# Reshaping a minibinder against a universal stress protein

The target was a universal stress protein, or a domain of one, from a Deltaproteobacteria bacterium: MEVKEDPMFKKIMFCTDLSKNSDDTFPYALDLAKKYQGHLIIVHVIEQPPQSGFVDLYVTEDIRERIKKERQEYVKNEIESRYISKMGNFTDYEVVSLESSEAPYYPILDLAKKKDVDLIVLGTHGRTGIEKAIFGSVAERICRRAACPVLTIRSVN

The starting binder was a 64-residue miniprotein: GLIVHYISPTKAIAIIIVQDPGAPEPQVYFADVDLTKLDADNTIDVTAKDAKGRERRFRIRIPR

In silico complex, binder last:
Amino acid sequence: MEVKEDPMFKKIMFCTDLSKNSDDTFPYALDLAKKYQGHLIIVHVIEQPPQSGFVDLYVTEDIRERIKKERQEYVKNEIESRYISKMGNFTDYEVVSLESSEAPYYPILDLAKKKDVDLIVLGTHGRTGIEKAIFGSVAERICRRAACPVLTIRSVN
Amino acid sequence: GLIVHYISPTKAIAIIIVQDPGAPEPQVYFADVDLTKLDADNTIDVTAKDAKGRERRFRIRIPR
């Protein structure tokens, strides 16, 4: 059997919405990163709905920065407790937290292109009944538009 | 007015804009909101601070 180039998956992106379904997906991404001796990129998108211009007149830049910092700290702590704590001695990873008023697949695909990602790993479904947290439509859009292979994991629970 | 910025499933920051009688400009306060402590009608009492740290209490309704 002919073998193609050495490890196919050098840069693996794991996308999470901080749901149980994403948590069930993480072991697959970690295992692949370990076996291919690849770099693991953990991505979370903080969705921000558009805001009215009238109300924005009273929100100072200091308050905007505080809100941004606190959201980022929450996501950082959740990624630490959910994923990093379970890596053992695997250290070849980075964490990217993105803010977007657009659908999450846009910044995910943009980052995958910028980082030359070889594989995107995500769950097929997000949180039930929460449209912002549901990866169903996000997973479909990523599969259709990604320039690299996409591994989708279906949770059976 | 009221603006709510959600931080996490359990925390938001409320920005409260109030026009007091006789004041030349609206007053702006902000408060941390513990979303786990909302009353059944989505209201909560908060102690909010203005830019100078002066405190004022409000009862606010968090939108769904």
């Amino acid at each position: 059997m002919e073998v193609k180039e050495d490890p196919m998956f050098k840069k693996i992106m794991f996308c999470t919405d901080l749901s149980k379904n994403s948590d069930d997906t993480f072991p697959y991404a970690l295992d692949l990163a370990k076996k291919y001796q690849g770099h693991l990129i953990i991505v979370h998108v903080i969705e921000q709905p558009p805001q009215s211009g009238f109300v924005d007149l009273y929100v100072t830049e200091d308050i905007r920065e505080r809100i941004k910092k606190e959201r980022q700290e929450y996501v950082k702590n959740e990624i630490e407790s959910r994923y990093i704590s379970k890596m053992g001695n695997f250290t070849d990873y980075e964490v990217v937290s993105l803010e977007s008023s657009e659908a999450p697949y846009y910044p995910i695909l943009d980052l995958a292109k910028k980082k030359d990602v070889d594989l995107i790993v995500l769950g097929t479904h997000g949180r039930t009944g929460i449209e912002k947290a549901i990866f169903g439509s996000v997973a479909e859009r990523i599969c259709r538009r990604a320039a690299c292979p996409v591994l989708t994991i279906r949770s059976v629970n | 007015g009221l603006i709510v910025h959600y931080i996490s499933p359990t925390k938001a920051i409320a920005i409260i804009i109030v026009q007091d009688p006789g004041a030349p400009e609206p007053q702006v306060y902000f408060a941390d909101v513990d979303l786990t402590k909302l009353d059944a009608d989505n209201t909560i009492d908060v102690t909010a601070k203005d830019a100078k740290g002066r405190e004022r209490r409000f009862r606010i309704r968090i939108p769904r």

The site was a mostly helical stretch of the target, running from a hydrophobic patch (Phe54, Val55, Tyr58, Val59, Ile63, Ile67) to a more polar end (Arg66, Glu70, Arg71, Tyr74). The binder laid three strands and nearby loops against it. All the swaps below are in the binder, and all residues mentioned from number 54 upward are the target's. Nothing was tested at the bench, so structures and effects on binding alike are a model's predictions. Each variant was compared with the baseline, the best design up to that point.

## 1. Tyr6→Phe, Ile7→Thr, Ile13→Trp

Binder Tyr6 made a backbone hydrogen bond to target Arg71, Ile7 lay against Ile67, Glu70 and Arg71, and Ile13 against Arg66 and Ile67. By prediction, these swaps may render the binder less potent than the baseline. The model could not place the variant reliably. Perhaps a small polar threonine and a bulky tryptophan disturbed the fit around Ile67 from both sides.

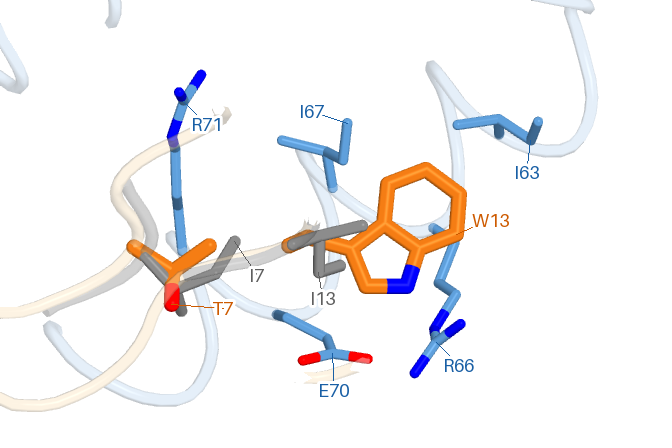
Ile13→Trp and Ile7→Thr overlaid on the baseline pose near Arg66, Ile67 and Glu70, with old side chains gray, new ones orange and target residues blue. Throughout, dashed lines are the polar contacts of just the one model drawn; the description keeps to bonds found in a majority of the models.

## 2. Ile7→Arg, Ser8→Lys, Pro9→Glu

Ile7 sat at the boundary of the hydrophobic patch, while Ser8 and Pro9 rested on target Tyr74. The way I read the prediction, this was a large loss for binding. No trustworthy pose emerged. Three consecutive charges were probably poor substitutes for compact residues meeting aliphatic and aromatic surfaces.

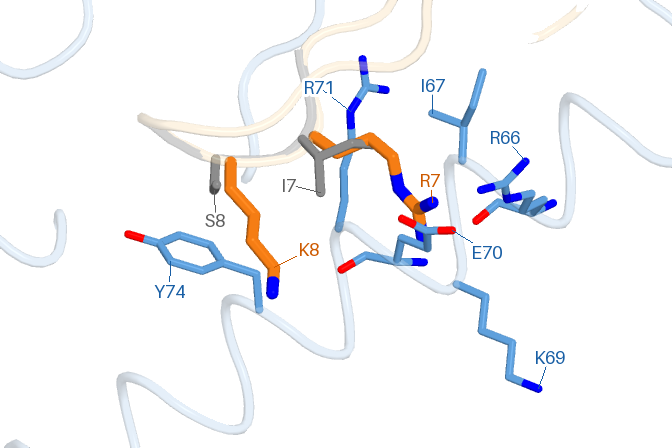
Ile7→Arg and Ser8→Lys overlaid on the baseline pose near target Ile67, Glu70, Arg71 and Tyr74.

## 3. Ile3→Arg, Ile7→Leu

Ile3 touched target Val55, and Ile7 spanned Ile67, Glu70 and Arg71. With both swaps adopted, the binder was predicted to bind about as before. Arg3 kept Val55 and added a salt bridge to Asp56, while Leu7 lost Arg71. Gain and loss may have cancelled, and the baseline stood.

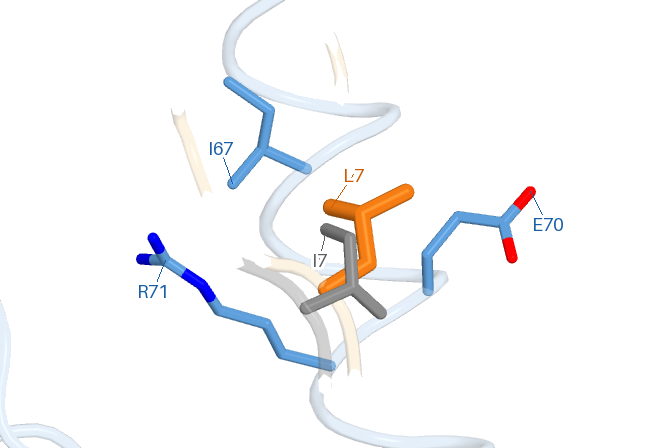
Ile7→Leu beside target Ile67, Glu70 and Arg71.

## 4. Ile17→Glu, Phe30→Tyr

Ile17, on the second strand, met target Tyr58, and Phe30, on the third, met Ile63. In this variant the modelled interaction was essentially preserved. Glu17 lay against Phe54 instead, and Tyr30 kept Ile63 while hydrogen bonding to the Tyr58 backbone. That bond may have merely offset the cost of a charge beside aromatic rings. Neither swap was kept.

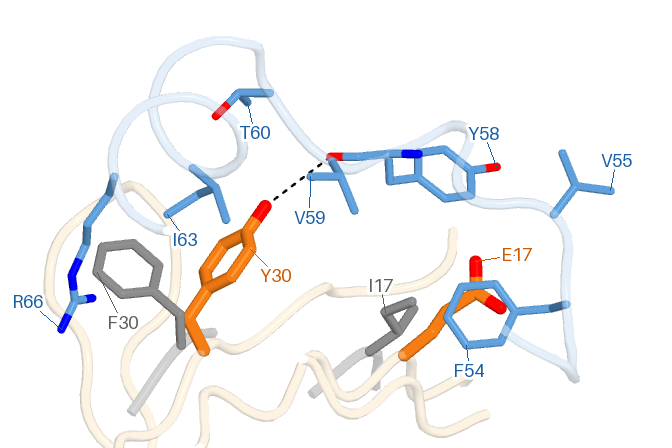
Phe30→Tyr and Ile17→Glu near target Phe54, Tyr58 and Ile63.

## 5. His5→Leu, Tyr6→Asp

His5 leaned on target Ile67, and Tyr6 held Arg71 through its backbone. When these swaps were introduced, the predicted complex was tighter. Leu5 bridged Val59 and Ile67, Asp6 kept the backbone bond, and Ile3 gained Phe54, though Ile7 slipped off Ile67. Leucine plausibly suited this greasy spot better than a polar imidazole, and aspartate may have complemented the nearby arginine. The pair entered the baseline.

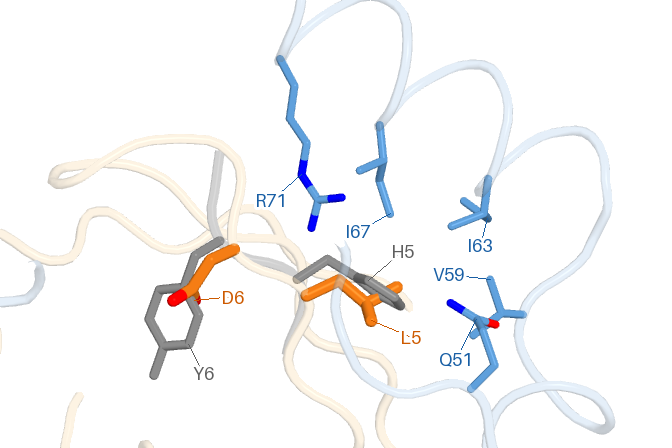
His5→Leu and Tyr6→Asp near target Val59, Ile67 and Arg71.

## 6. Leu5→Asp, Pro9→Val

Leu5 now joined target Val59 and Ile67, and loop residue Pro9 lay against Tyr74. The model suggested these swaps may render the binder far less potent. It found no convincing arrangement for the complex. Burying a carboxylate between two aliphatic side chains is the likeliest cause, although losing proline's rigidity could have contributed.

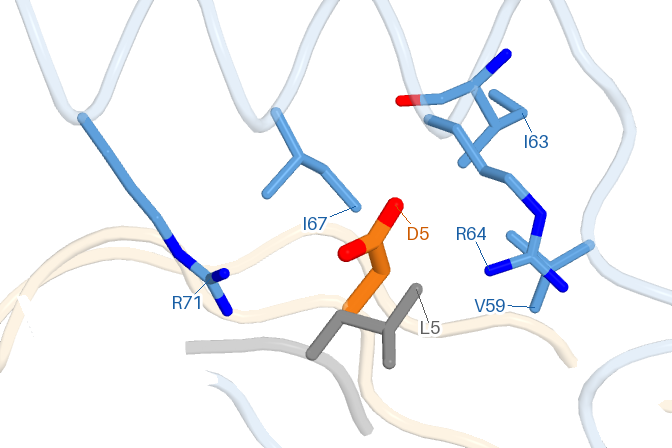
Leu5→Asp overlaid on the baseline pose among target Val59, Ile63 and Ile67.

## 7. Ile3→Val, Leu5→Gly, Ile17→Leu

Ile3 covered target Phe54, Val55 and Tyr58, Leu5 covered Val59 and Ile67, and Ile17 reached Phe54 and Tyr58. As I see it, the predicted result was a heavy loss for binding. Val3 retained only Val55, Leu17 only Tyr58, and Gly5 just grazed Arg71. New contacts from Ile7 to Ile67 and Pro26 to Tyr58 apparently could not repay so much lost hydrophobic cover.

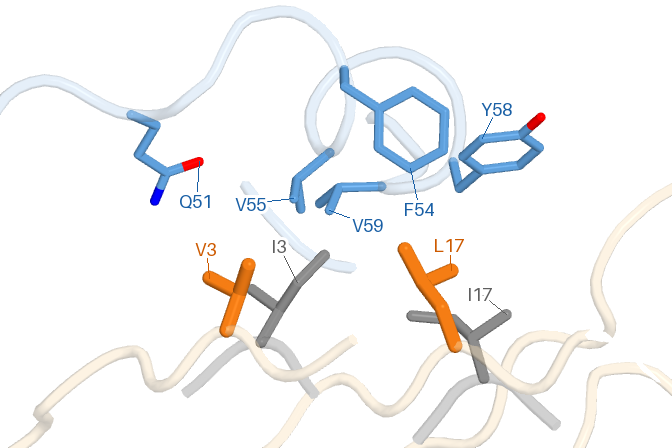
Ile3→Val and Ile17→Leu near target Phe54, Val55 and Tyr58.

## 8. Ile13→Val, Ile15→Val, Ile44→Val

Ile13 contacted target Arg66 and Ile67, Ile15 contacted Tyr58 and Val59, and Ile44 had no lasting partner on the target. Once these swaps were adopted, the binder was expected to bind more tightly. Val13 kept only Ile67, Val15 skimmed its former partners, and Val44 stayed out of contact. Thinner contacts do not explain a gain, though smaller side chains may have let the sheet settle more comfortably. All three were carried forward.

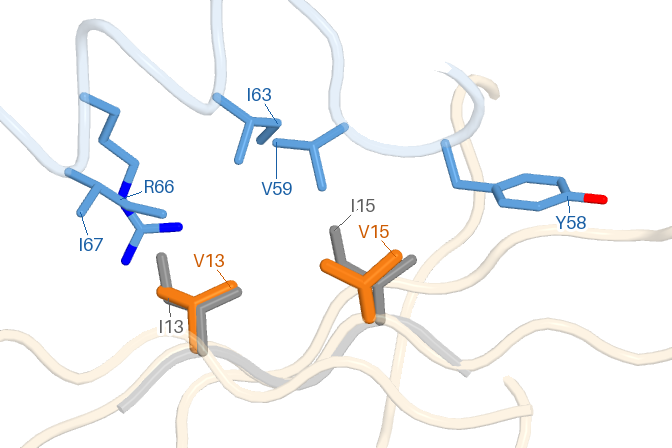
Ile13→Val and Ile15→Val facing target Tyr58, Val59, Arg66 and Ile67.

## 9. Asp20→Glu, Phe30→Val, Ala51→Ser

Phe30 pressed against target Ile63, whereas the binder's loop residues Asp20 and Ala51 made no consistent contact. In this variant the computed interaction was strengthened. Val30 only brushed Ile63 and the loop positions remained uninvolved, but Ile3 picked up Val59 and Pro26 met Tyr58. Removing the ring may have eased the fit, although its effect cannot be separated from the loop swaps. This became the baseline.

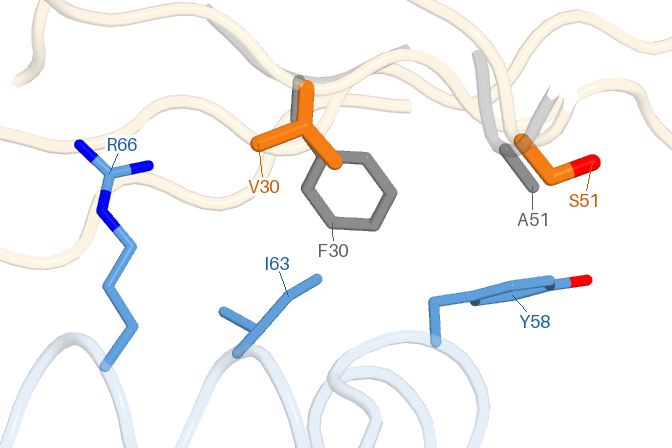
Phe30→Val and Ala51→Ser, with target Tyr58, Ile63 and Arg66.

## 10. Leu5→Val, Lys11→Arg

Leu5 touched target Val59 and Ile67, while Lys11 formed a salt bridge with Glu70 close to the like-charged Arg66. With these swaps introduced, the modelled complex was weaker. Arg11 reproduced lysine's interactions, but Val5 lost Val59 and Ile17 lost Phe54. I suspect valine was too short to span the patch.

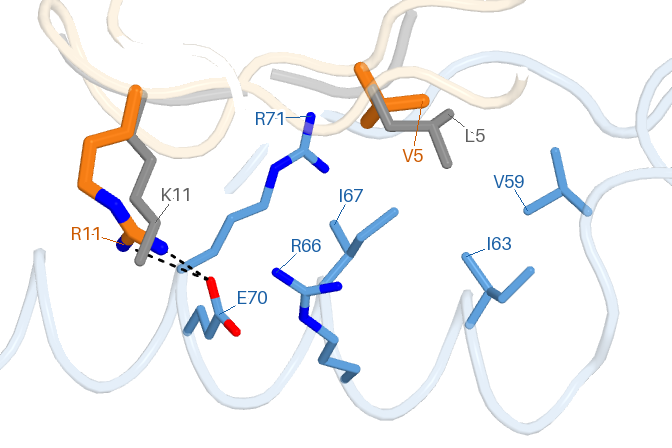
Leu5→Val and Lys11→Arg near target Val59, Arg66, Ile67 and Glu70.

## 11. Leu5→Tyr, Ser8→Thr, Val13→Asp

Leu5 and Val13 both lay against target Ile67, and Ser8 against Tyr74. Going by the prediction, these swaps may leave the binder much less potent. Its position on the target became uncertain. A large phenol and a carboxylate flanking Ile67 seem likelier culprits than the conservative threonine.

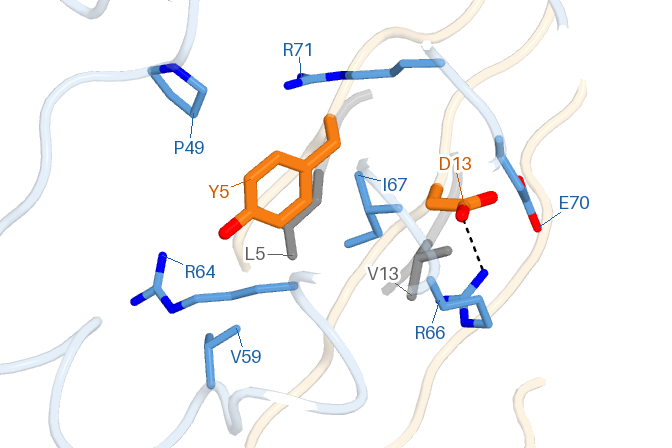
Leu5→Tyr and Val13→Asp overlaid on the baseline pose near target Val59, Arg66 and Ile67.

## 12. Asp6→Tyr, Val13→Phe, Tyr29→Phe

Asp6 supplied the backbone bond to target Arg71, Val13 touched Ile67, and Tyr29 had no regular target contact. To my eye, the prediction was a loss for binding. Tyr6 kept the bond, Phe29 stayed clear, and Phe13 spread across Ile63, Arg66 and Ile67. The ring may have crowded the helix despite touching more of it, or the negative charge at position 6 was missed.

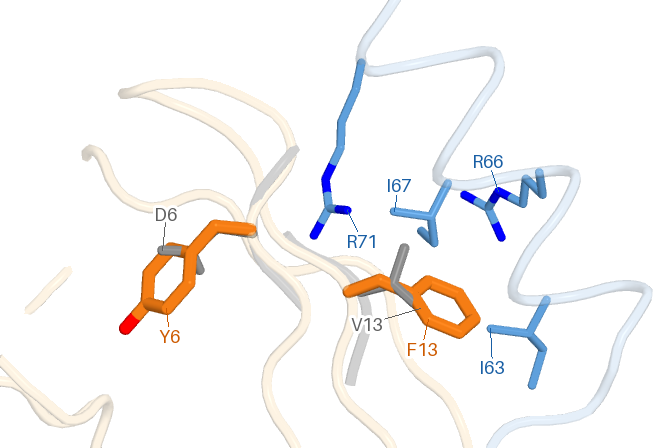
Val13→Phe and Asp6→Tyr near target Ile63, Arg66, Ile67 and Arg71.

## 13. Val30→Met, Asp32→Phe

Val30 lightly touched target Ile63, and Asp32 formed a salt bridge with Arg66. With this pair adopted, the binder was predicted to bind far more loosely. Met30 reached Ile63 and Arg66, Phe32 lay over Arg66 and Glu70, Ile7 lost Ile67, and Lys11 was no longer close to Arg66. Covering charged residues with hydrophobic bulk was probably a poor trade for the salt bridge.

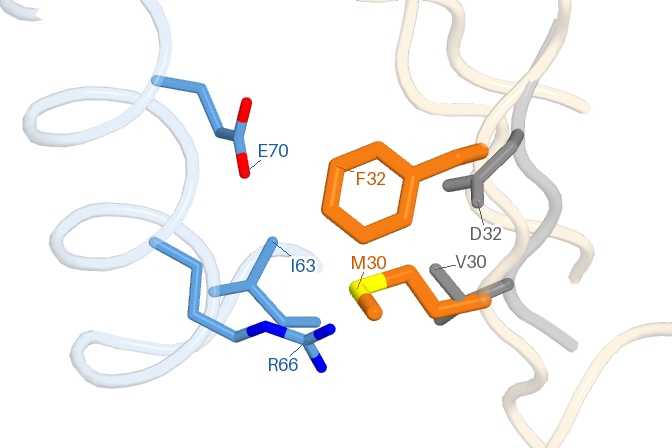
Asp32→Phe and Val30→Met against target Ile63, Arg66 and Glu70.

## 14. Asp6→Tyr, Val13→Phe

This repeated variant 12 with Tyr29 left intact, again replacing the residues that met target Arg71 and Ile67. The predicted interaction was weakened. The backbone bond survived, and Phe13 once more touched Ile63, Arg66 and Ile67. Tyr29→Phe was therefore unnecessary for the earlier loss, but the shares of the other two swaps remained unresolved.

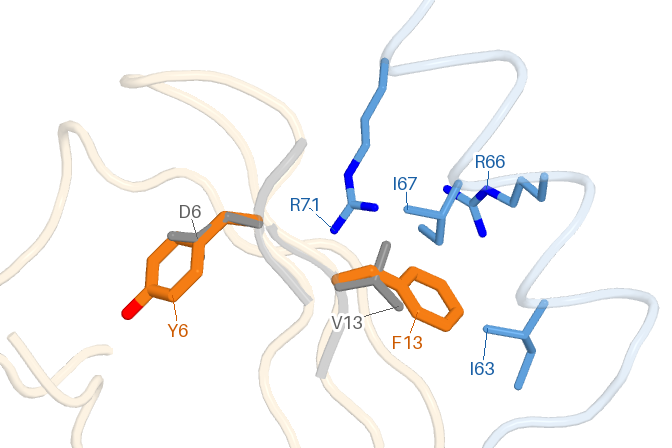
Val13→Phe and Asp6→Tyr beside target Ile63, Arg66, Ile67 and Arg71.

## 15. Val15→Pro, Pro26→Glu

Val15 and loop residue Pro26 both sat against target Tyr58. When these swaps were introduced, the computed complex was much weaker. Glu26 kept that contact and added a hydrogen bond, but Pro15 only skimmed Tyr58 and Val59, Ile17 lost Phe54, and Val28 lost Tyr58. Proline lacks the amide hydrogen used in strand pairing, so it may have distorted the sheet.

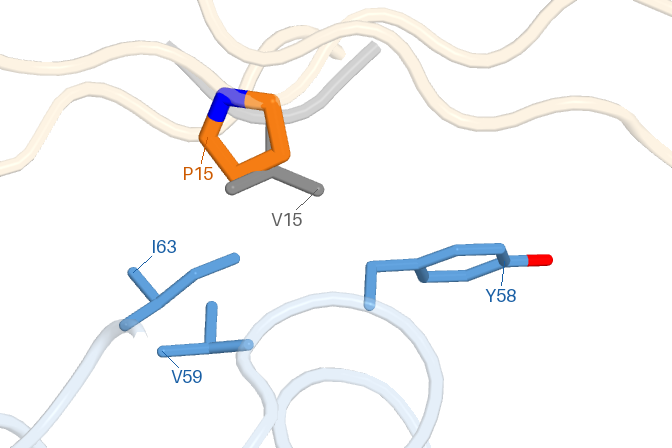
Val15→Pro near target Tyr58, Val59 and Ile63.

## 16. Asp6→Tyr, Val13→Ile, Val30→Phe

These swaps restored starting residues at positions facing target Arg71, Ile67 and Ile63, respectively. In the model, they may render the binder far less potent than the baseline. Tyr6 kept the backbone bond, Ile13 regained Arg66, Phe30 pressed on Ile63, and Ile3 traded Val59 for Tyr58. This fits the idea that bulk at 13 and 30 hinders seating, although position 6 changed too.

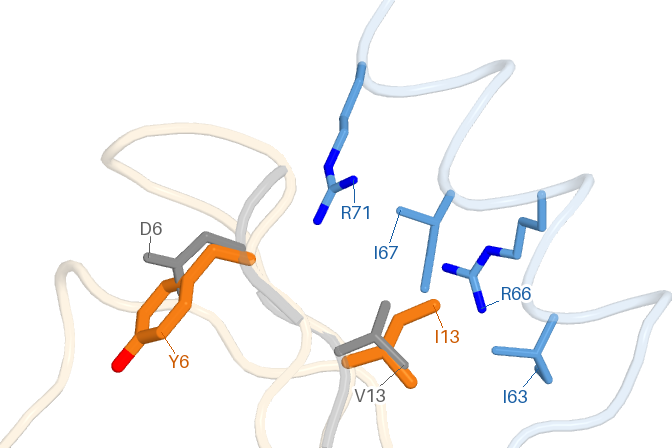
Val13→Ile and Asp6→Tyr near target Arg66, Ile67 and Arg71.

## 17. Leu2→Val, Ile7→Leu, Lys11→Gly

Leu2 grazed target Phe54, Ile7 contacted Ile67, Glu70 and Arg71, and Lys11 paired with Glu70. I read the prediction as a large loss for binding. The binder shifted, Val2 and Gly11 had no stable contacts, and Leu7 lost Arg71. Since Leu7 was tolerated in variant 3, I would first suspect glycine, which removed a salt bridge and may have loosened the strand.

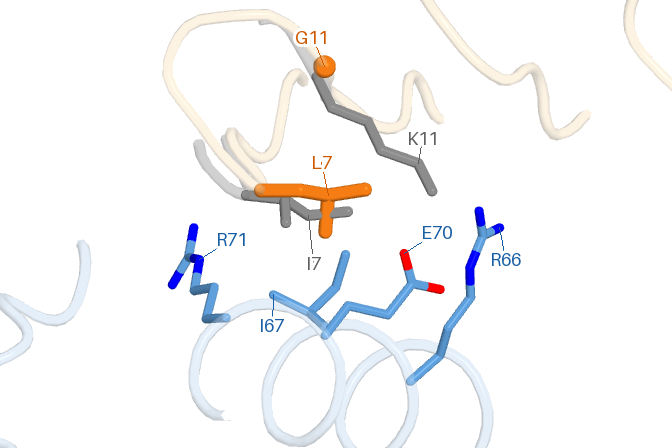
Ile7→Leu and Lys11→Gly near target Arg66, Ile67, Glu70 and Arg71.

## 18. Ile7→Met, Val15→Gly

Ile7 reached target Ile67, Glu70 and Arg71, and Val15 supported Tyr58. Once these swaps were adopted, the binder was expected to bind much more loosely. Met7 lost Arg71, and Gly15 scarcely met Tyr58. Val13 lost Ile67, Ile3 exchanged Val59 for Tyr58, and Lys11 was no longer near Arg66. Glycine probably left a gap and a floppier strand, though methionine may share the blame.

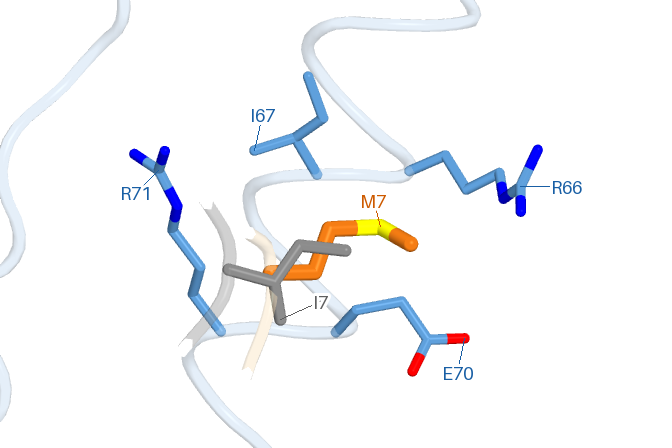
Ile7→Met beside target Arg66, Ile67, Glu70 and Arg71.

## What this target wants from a binder

The best design was variant 9, with a confidently modelled interface and far better predicted binding than the start. It carried His5→Leu, Tyr6→Asp, Ile13→Val, Ile15→Val, Asp20→Glu, Phe30→Val, Ile44→Val and Ala51→Ser.

Its sequence was: GLIVLDISPTKAVAVIIVQEPGAPEPQVYVADVDLTKLDADNTVDVTAKDSKGRERRFRIRIPR

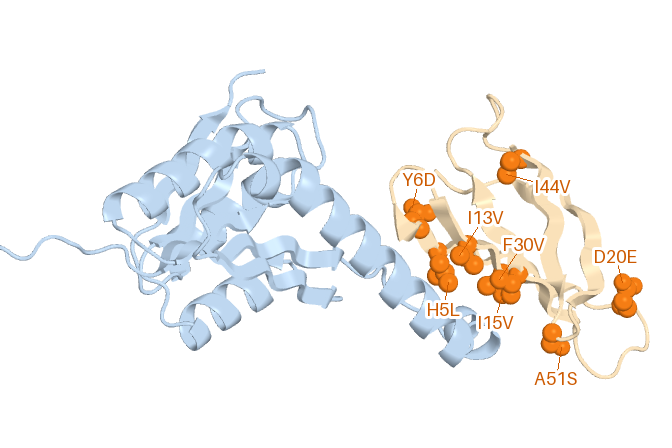
The final complex, with the target pale blue, the binder pale orange and side chains that differ from the start as orange spheres.

The predictions favored an aliphatic first strand: Ile3 over target Phe54, Val55 and Val59, Leu5 bridging Val59 and Ile67, and Ile7 reaching Ile67, Glu70 and Arg71. They favored compact valines at binder positions 13, 15 and 30, with Val15, Ile17, Pro26 and Val28 gathered around target Tyr58. At the polar end, the preferred design paired Lys11 with Glu70 and Asp32 with Arg66, bonded the Asp6 backbone to Arg71, and rested Ser8 and Pro9 on Tyr74.

Because swaps always came in groups, these preferences are inferences. The predictions argued against charges facing Ile67, anything much smaller or larger than leucine at position 5, aromatic bulk at 13, glycine or proline at the strand positions tried, and giving up either salt bridge. They favored a well-matched fit over simply touching more of the target.